Changing a minibinder against molybdopterin oxidoreductase

The target was a molybdopterin oxidoreductase from the Terrabacteria group, possibly a single domain of it.

Target sequence: MGEGTPVLLQTIVEFEGKGFFNPQMLDLRYVVPANRTTGMLYFRAGSTISSLVNVSILRNGQVLRYFPVAADSAIHVSLAIVEEHPAGTVLDVCVAGEGSGLLILDLGYLEV

Starting binder sequence: QESAEELMKRILQLMAEFYREESISYEFEGISEDELYELMEKLNELMNEVNNHPDLSEEEKEIAKDILEQFMDQLRNR

Predicted structure:
Amino acid sequence: MGEGTPVLLQTIVEFEGKGFFNPQMLDLRYVVPANRTTGMLYFRAGSTISSLVNVSILRNGQVLRYFPVAADSAIHVSLAIVEEHPAGTVLDVCVAGEGSGLLILDLGYLEV
Amino acid sequence: QESAEELMKRILQLMAEFYREESISYEFEGISEDELYELMEKLNELMNEVNNHPDLSEEEKEIAKDILEQFMDQLRNR
Repeated sequence: MGEGTPVLLQTIVEFEGKGFFNPQMLDLRYVVPANRTTGMLYFRAGSTISSLVNVSILRNGQVLRYFPVAADSAIHVSLAIVEEHPAGTVLDVCVAGEGSGLLILDLGYLEV
Repeated sequence: QESAEELMKRILQLMAEFYREESISYEFEGISEDELYELMEKLNELMNEVNNHPDLSEEEKEIAKDILEQFMDQLRNR
């Protein structure tokens, strides 16, 4: 749908990892507004952390998707097939890893 | 003996290299059928390593398997 409203969530996170099995929830929650449906447009991340980190997107508390980011790297993932999330869906972001440093996140959503 | 964290890191590194290559190209280029077959065989081997790893708790196995299954599903539906 080409007439939706884009929603861009961007943050810089100072991350201190506690291992790949101990994800930490970020303050980057998005809730699909009433009477809207939302799709994910893209996921972008940049990391200054000297070891791999695993970013995960949670839908209503359950992992929807994993986006591992290599050490000292940046990625852009285009989400060409858009799953629609109905009104009231809660999307959260978690990060896991062993290293520490800055992680820049840029998530694009489209509200229809 | 590879630790649980080292095995998880190996799995995630494989996925991260795949995503890094996608973001560099600007246009999605399909993986060849031969490359896909080889990658899927490697992922199945990693699944076996997870199932048989002596230091993974049942909860950790579920997390590692969820990561592997998600990646395999993405590759099948690309």

All structures and outcomes described here are computed predictions, unverified by measurement.

The first trial made the change L12→M in the binder's first helix, where leucine lay against target residues F20, L52, N54 and P68. Compared with the parent sequence, at this point the starting design, the variant was predicted to be worse. The model could not place it reliably on the target, so any explanation is tentative, but flexible methionine may have suited this largely nonpolar patch less well than compact, branched leucine.

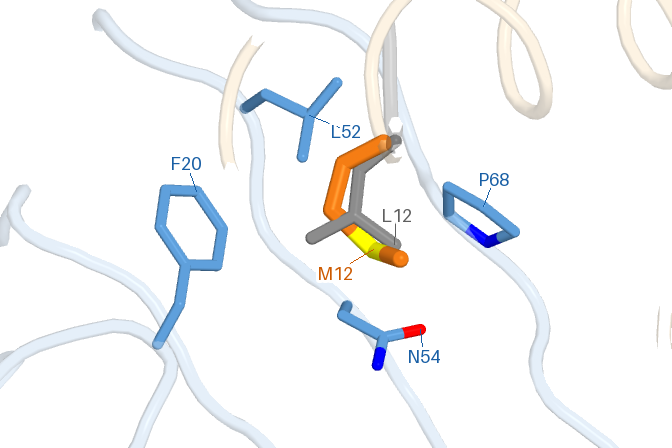
L12→M beside target F20, L52, N54 and P68, with the old side chain gray, the new one orange and target residues blue. In every panel, a dashed line is a polar contact in that particular model; some don't hold up in repeat predictions, and the text doesn't count them.

The second trial combined Y19→N and S23→E, farther along that helix. Y19 had touched the target's P68, and S23 its I75 and H76. The resulting binder was likely tighter than the parent sequence, and both changes were carried forward. N19 made no lasting contact, while E23 formed a hydrogen bond to the backbone of target H76. Glutamate's longer reach may have helped, as may removing the bulky tyrosine, but this trial could not separate the two.

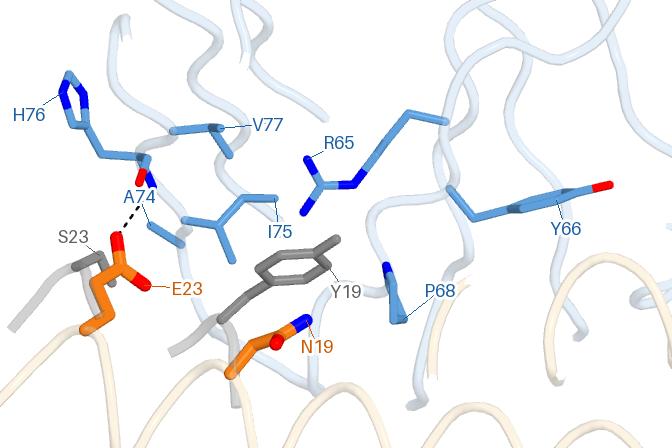
Y19→N and S23→E, with target residues including P68, I75 and H76.

The third trial reversed two charges in the first helix with E5→K and E23→K. E5 had rested against the target's G19, F20 and F21 and hydrogen-bonded to the F20 backbone, despite lying near the like-charged E98; E23 had bonded to the H76 backbone. This form was predicted to grip the target less tightly than the parent sequence. K5 gained a salt bridge with target E98 but gave up the contacts from G19 to F21, and K23 only brushed H76. The new charge pair apparently could not repay the combined losses.

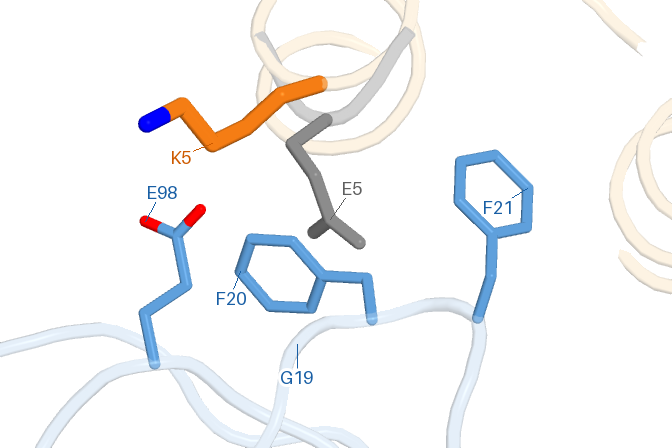
E5→K with target G19, F20, F21 and E98.

The fourth trial was A4→L, near the start of the first helix, where alanine just grazed the target's F21. With this change, affinity was expected to fall sharply, and the parent sequence was kept. No dependable bound arrangement emerged. Leucine may have been too large for this spot, though there were no contacts to confirm it.

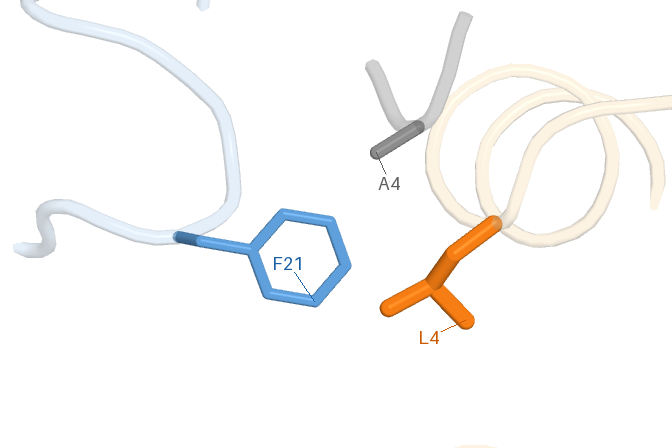
A4→L next to target F21.

The fifth trial returned to L12→M, now on the parent sequence carrying N19 and E23. Leucine still touched the target's F20, L52, N54 and P68. The predicted consequence for complex formation was a large loss. Methionine reached the same target residues, so the contacts alone did not explain the result. The two methionine trials suggested that side-chain shape mattered here, beyond simply being hydrophobic.

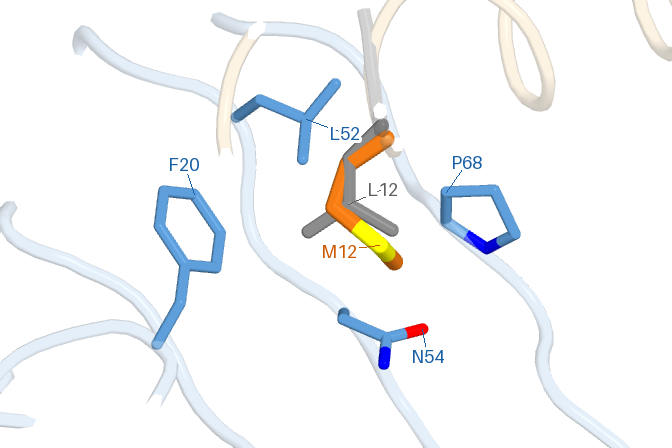
L12→M among target F20, L52, N54 and P68.

The sixth trial made Q74→D in the binder's third helix. The glutamine had touched target R65 in the starting design but had no steady partner in the parent sequence. The variant's affinity was estimated to be higher than the parent's, and D74 was carried forward. Aspartate formed a salt bridge with R65. The likely benefit was that it gave the positive arginine a negative partner without displacing any established contact.

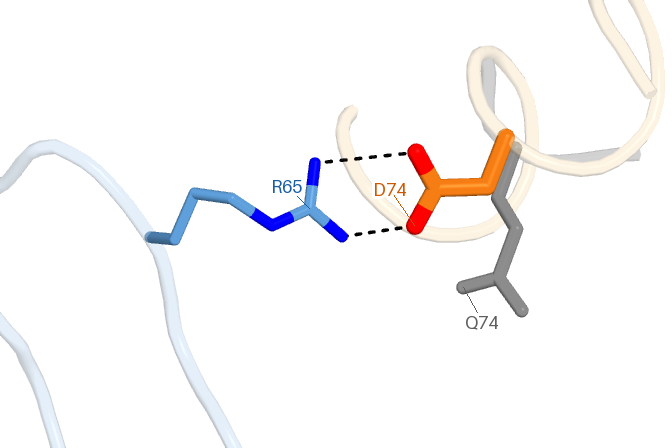
Q74→D and target R65.

The seventh trial was A16→S in the first helix, where alanine sat against the target's P68. Relative to the parent sequence, the prediction was worse. Serine kept that contact, and binder N19 even gained a hydrogen bond to the P68 backbone. The contacts therefore offered no clear cause, although serine favors a helix less than alanine does, and its hydroxyl is a poor match for a nonpolar proline ring.

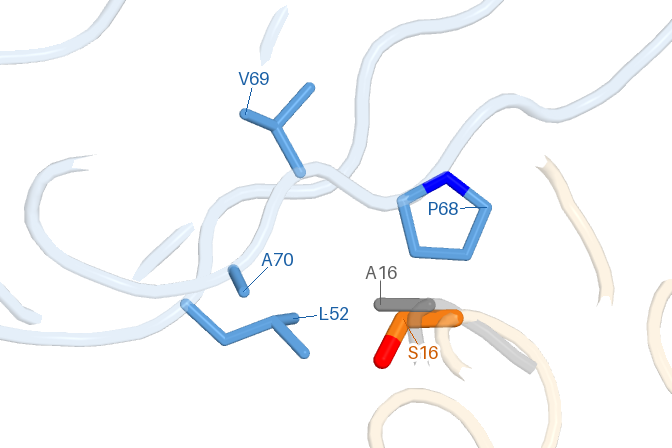
A16→S with target L52, P68, V69 and A70.

The eighth trial restored the original tyrosine with N19→Y. In the parent sequence, the asparagine made only glancing contact with target P68. This binder was likely looser than its parent, so N19 stayed. Tyrosine settled against target F67, while binder E5 lost touch with target F21, perhaps because the large ring shifted how the helix sat. This suggested that Y19→N had contributed to the second trial's gain, leaving the share of S23→E unknown.

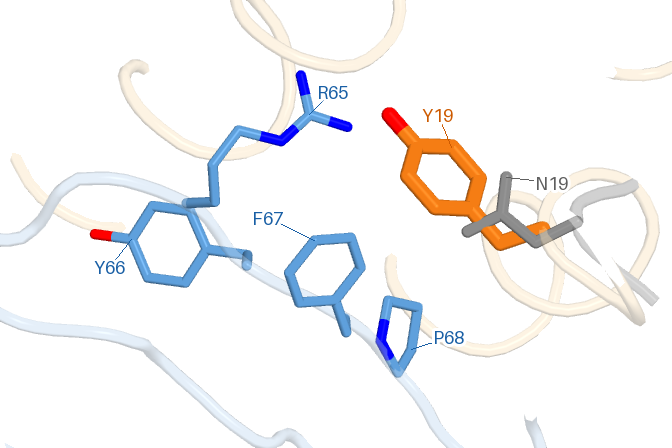
N19→Y near target R65, Y66, F67 and P68.

The ninth trial paired L12→F with A16→S. L12 had contacted the target's F20, L52, N54 and P68, and A16 shared P68. The doubly changed form was modelled as gripping far less tightly than the parent sequence, and it had no trustworthy placement on the target. Serine had already been unfavorable alone; the steeper drop hinted that phenylalanine's rigid ring also fitted poorly, though it was never tried separately.

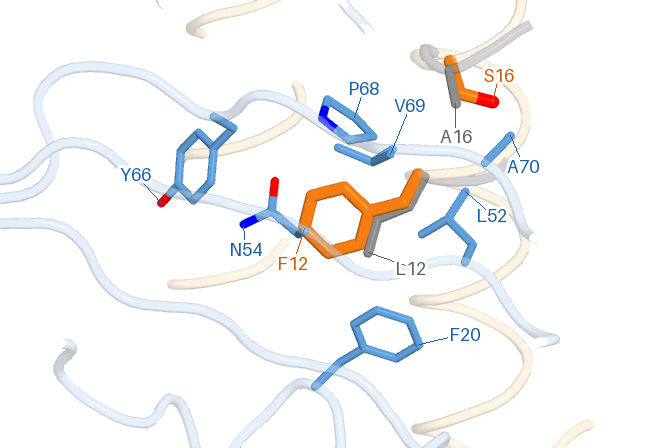
L12→F and A16→S, with target residues including F20, L52, N54 and P68.

The tenth trial joined E5→K to Q70→I. E5 had engaged the target loop from G19 to F21, while Q70, in the third helix, lay against target R65 and Y66 and hydrogen-bonded to the Y66 backbone. With both changes, affinity was expected to decrease greatly from that of the parent sequence. K5 again left that loop to pair with target E98. I70 touched target V63 and Y66, but its side chain could form no hydrogen bond. Binder D74 gained packing against R65, and binder D66 lost its contact with Y66. Giving up backbone hydrogen bonds on both helices was a plausible cause.

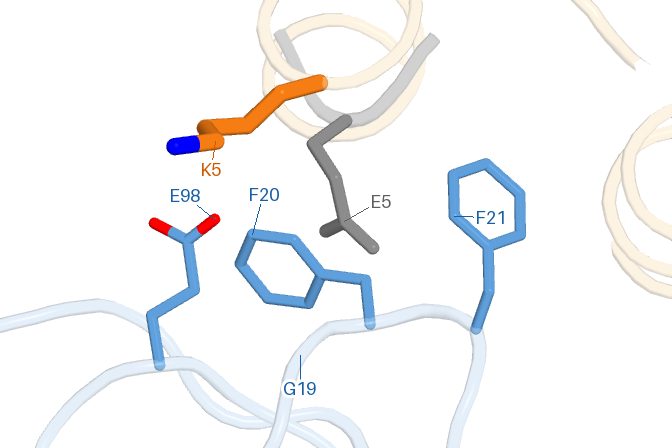
E5→K shown against target G19, F20, F21 and E98.

The eleventh trial combined E5→V, at the residue holding the target's G19, F20 and F21, with D66→P, at a third-helix residue touching its Y66. The computed effect on complex formation was a large loss relative to the parent sequence. Valine only skimmed target F20, F21 and E98, without the hydrogen bond. Proline still touched Y66, but binder Q13 lost contact with target L52. Valine was probably too short and nonpolar to stand in for glutamate, and proline tends to disrupt helices; either could have been responsible.

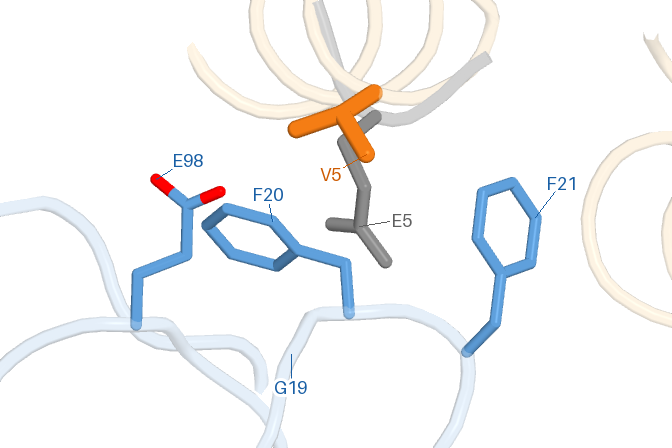
E5→V with target G19, F20, F21 and E98.

The twelfth trial was K9→L in the first helix, where lysine lay against the target's F20. The variant's estimated affinity exceeded that of the parent sequence, and L9 was carried forward. Leucine also rested on F20, and binder E5 gained packing against target E98. A branched hydrocarbon probably made a better neighbor for the aromatic ring than a flexible, charged chain.

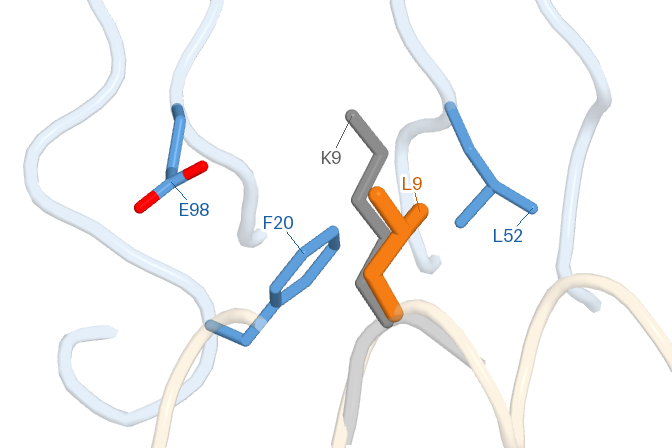
K9→L near target F20, L52 and E98.

The thirteenth trial made M8→L at the adjacent binder position, where methionine touched both F20 and F21 of the target. Against the parent sequence, it was predicted to do worse. Leucine kept both partners, but binder E5 lost its packing against target E98. Methionine's unbranched chain may have followed the two rings more closely. The preference was the reverse of that at position 12, so these similar residues were not interchangeable.

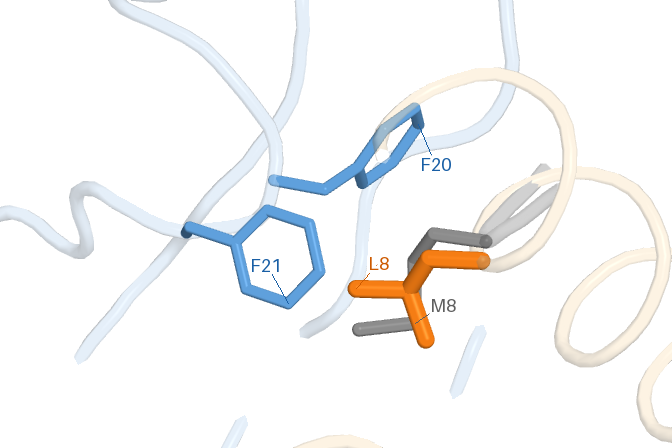
M8→L beside target F20 and F21.

The fourteenth trial was E5→N. The glutamate now touched the target's G19, F20, F21 and E98 and still bonded to the F20 backbone. The new binder was likely looser than the parent sequence. Asparagine preserved the hydrogen bond and the contacts with F20 and E98, and it removed the like charge, yet it no longer reached G19 or F21. This single change suggested that glutamate's broad contact with the loop was worth more than relief from the repulsion.

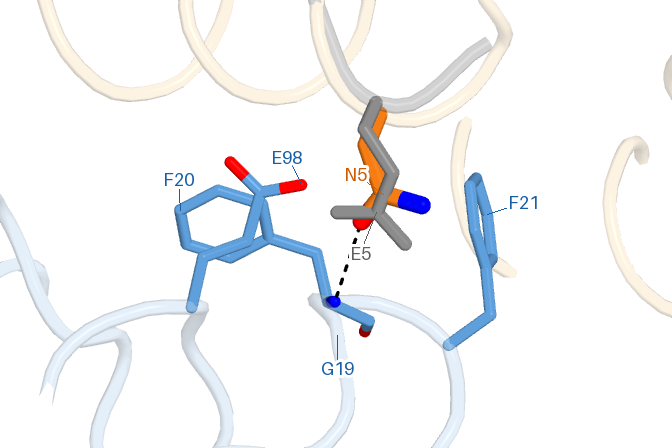
E5→N among target G19, F20, F21 and E98.

The fifteenth trial made I67→V in the third helix, where isoleucine lay against the target's Y66. This form was predicted to grip about as tightly as the parent sequence, which was retained. Valine still touched Y66, so isoleucine's extra carbon apparently added little.

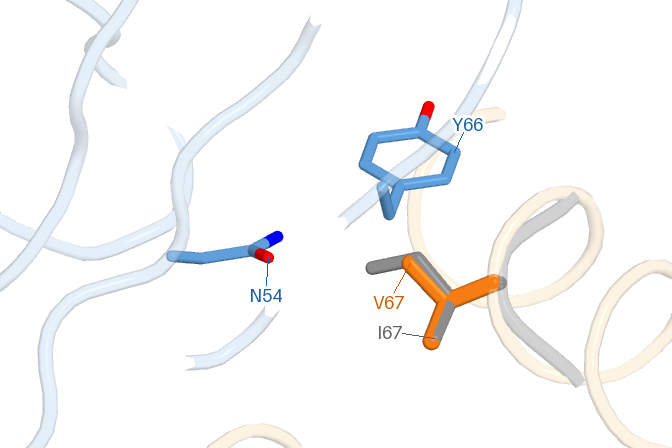
I67→V with target N54 and Y66.

The sixteenth trial was E60→Q, earlier in the third helix, at a residue resting on the target's F21. With this change, affinity was expected to stay roughly where it was, and the parent sequence stood. Glutamine kept the F21 contact, although binder I63 lost its own. The similar shapes of glutamate and glutamine seemed to matter more here than their difference in charge.

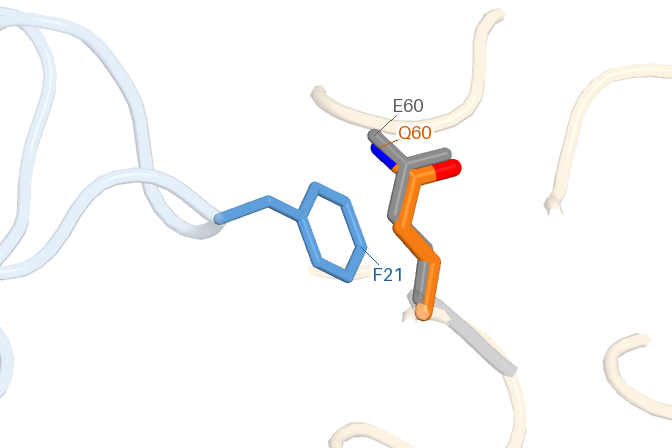
E60→Q next to target F21.

The seventeenth trial made Q13→E in the first helix, where glutamine touched the target's L52. It made no appreciable difference to predicted complex formation, and the parent sequence kept Q13. Glutamate touched L52 too, probably through the hydrocarbon stretch that the two side chains share.

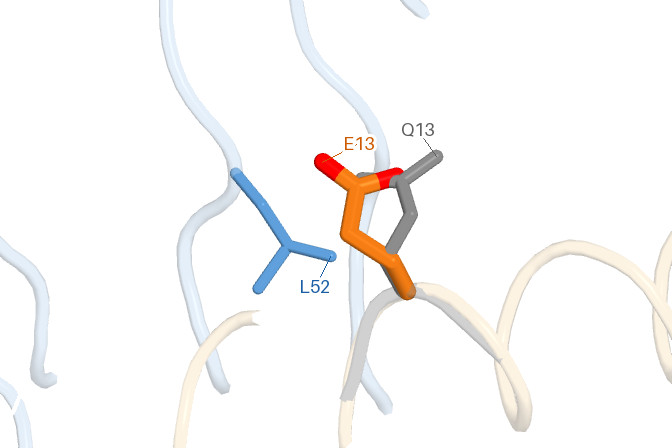
Q13→E beside target L52.

The eighteenth trial combined M8→L and L9→K. M8 had contacted the target's F20 and F21, and L9 its F20. The variant's affinity was estimated to be far below that of the parent sequence. Both new residues kept those partners, K9 added a salt bridge with target E98, and binder R20 gained a hydrogen bond to target S73. However, binder E5 lost its packing against F21 and E98. Leucine at 8 and lysine at 9 had each been the weaker choice in single comparisons, and the added polar contacts apparently did not make up for a poorer fit around the rings.

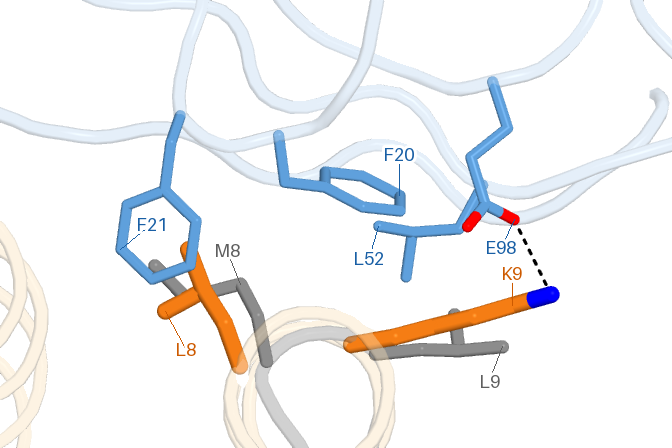
M8→L and L9→K with target F20, F21, L52 and E98.

The nineteenth trial paired E5→L with E60→V. Both glutamates had touched the target's F21, and E5 also met G19, F20 and E98. The pair was predicted to be much worse than the parent sequence, and no credible bound structure was found. Leucine could not supply E5's hydrogen bond to the F20 backbone, and valine is short and poorly suited to helices, but neither explanation could be checked.

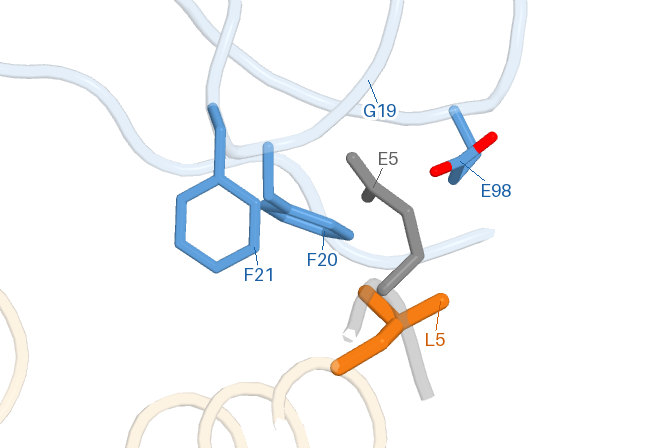
E5→L with target G19, F20, F21 and E98.

The best design overall was the one from the twelfth trial, carrying K9→L, Y19→N, S23→E and Q74→D. It was predicted to bind far better than the starting design, with a confidently modelled interface.

Final binder sequence: QESAEELMLRILQLMAEFNREEEISYEFEGISEDELYELMEKLNELMNEVNNHPDLSEEEKEIAKDILEQFMDDLRNR

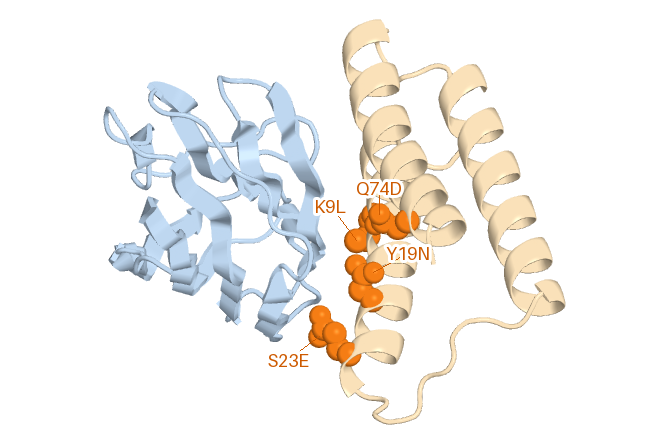
The whole final complex, with the target pale blue, the binder pale orange and side chains that differ from the start as orange spheres.

The predictions favor a binder that covers the target's F20 and F21 and the neighboring L52, N54 and P68 with closely fitted, mostly nonpolar side chains. On the first helix, that means methionine at 8, leucine at 9 and 12, and alanine at 16, supported by M15 against P68. Binder L56, E60 and I63 add to the cover of F21. At position 19, asparagine is preferred to tyrosine, although neither N19 nor E23 kept a steady contact in the final model.

The favored polar residues are glutamate at 5, which spans the target's G19 to F21 and bonds to the F20 backbone, and aspartate at 74, which pairs with target R65. Binder Q70, bonded to the backbone of target Y66, also looks worth keeping, though it was never changed alone. Positions 13, 60 and 67 tolerated close substitutes. The predictions argue against leucine at 4 or 8, replacing L12 or E5, and serine at 16. They also give no support to trading the fit around F20 and F21 for a salt bridge with target E98, since every variant that formed one fared worse, albeit always with a second change present.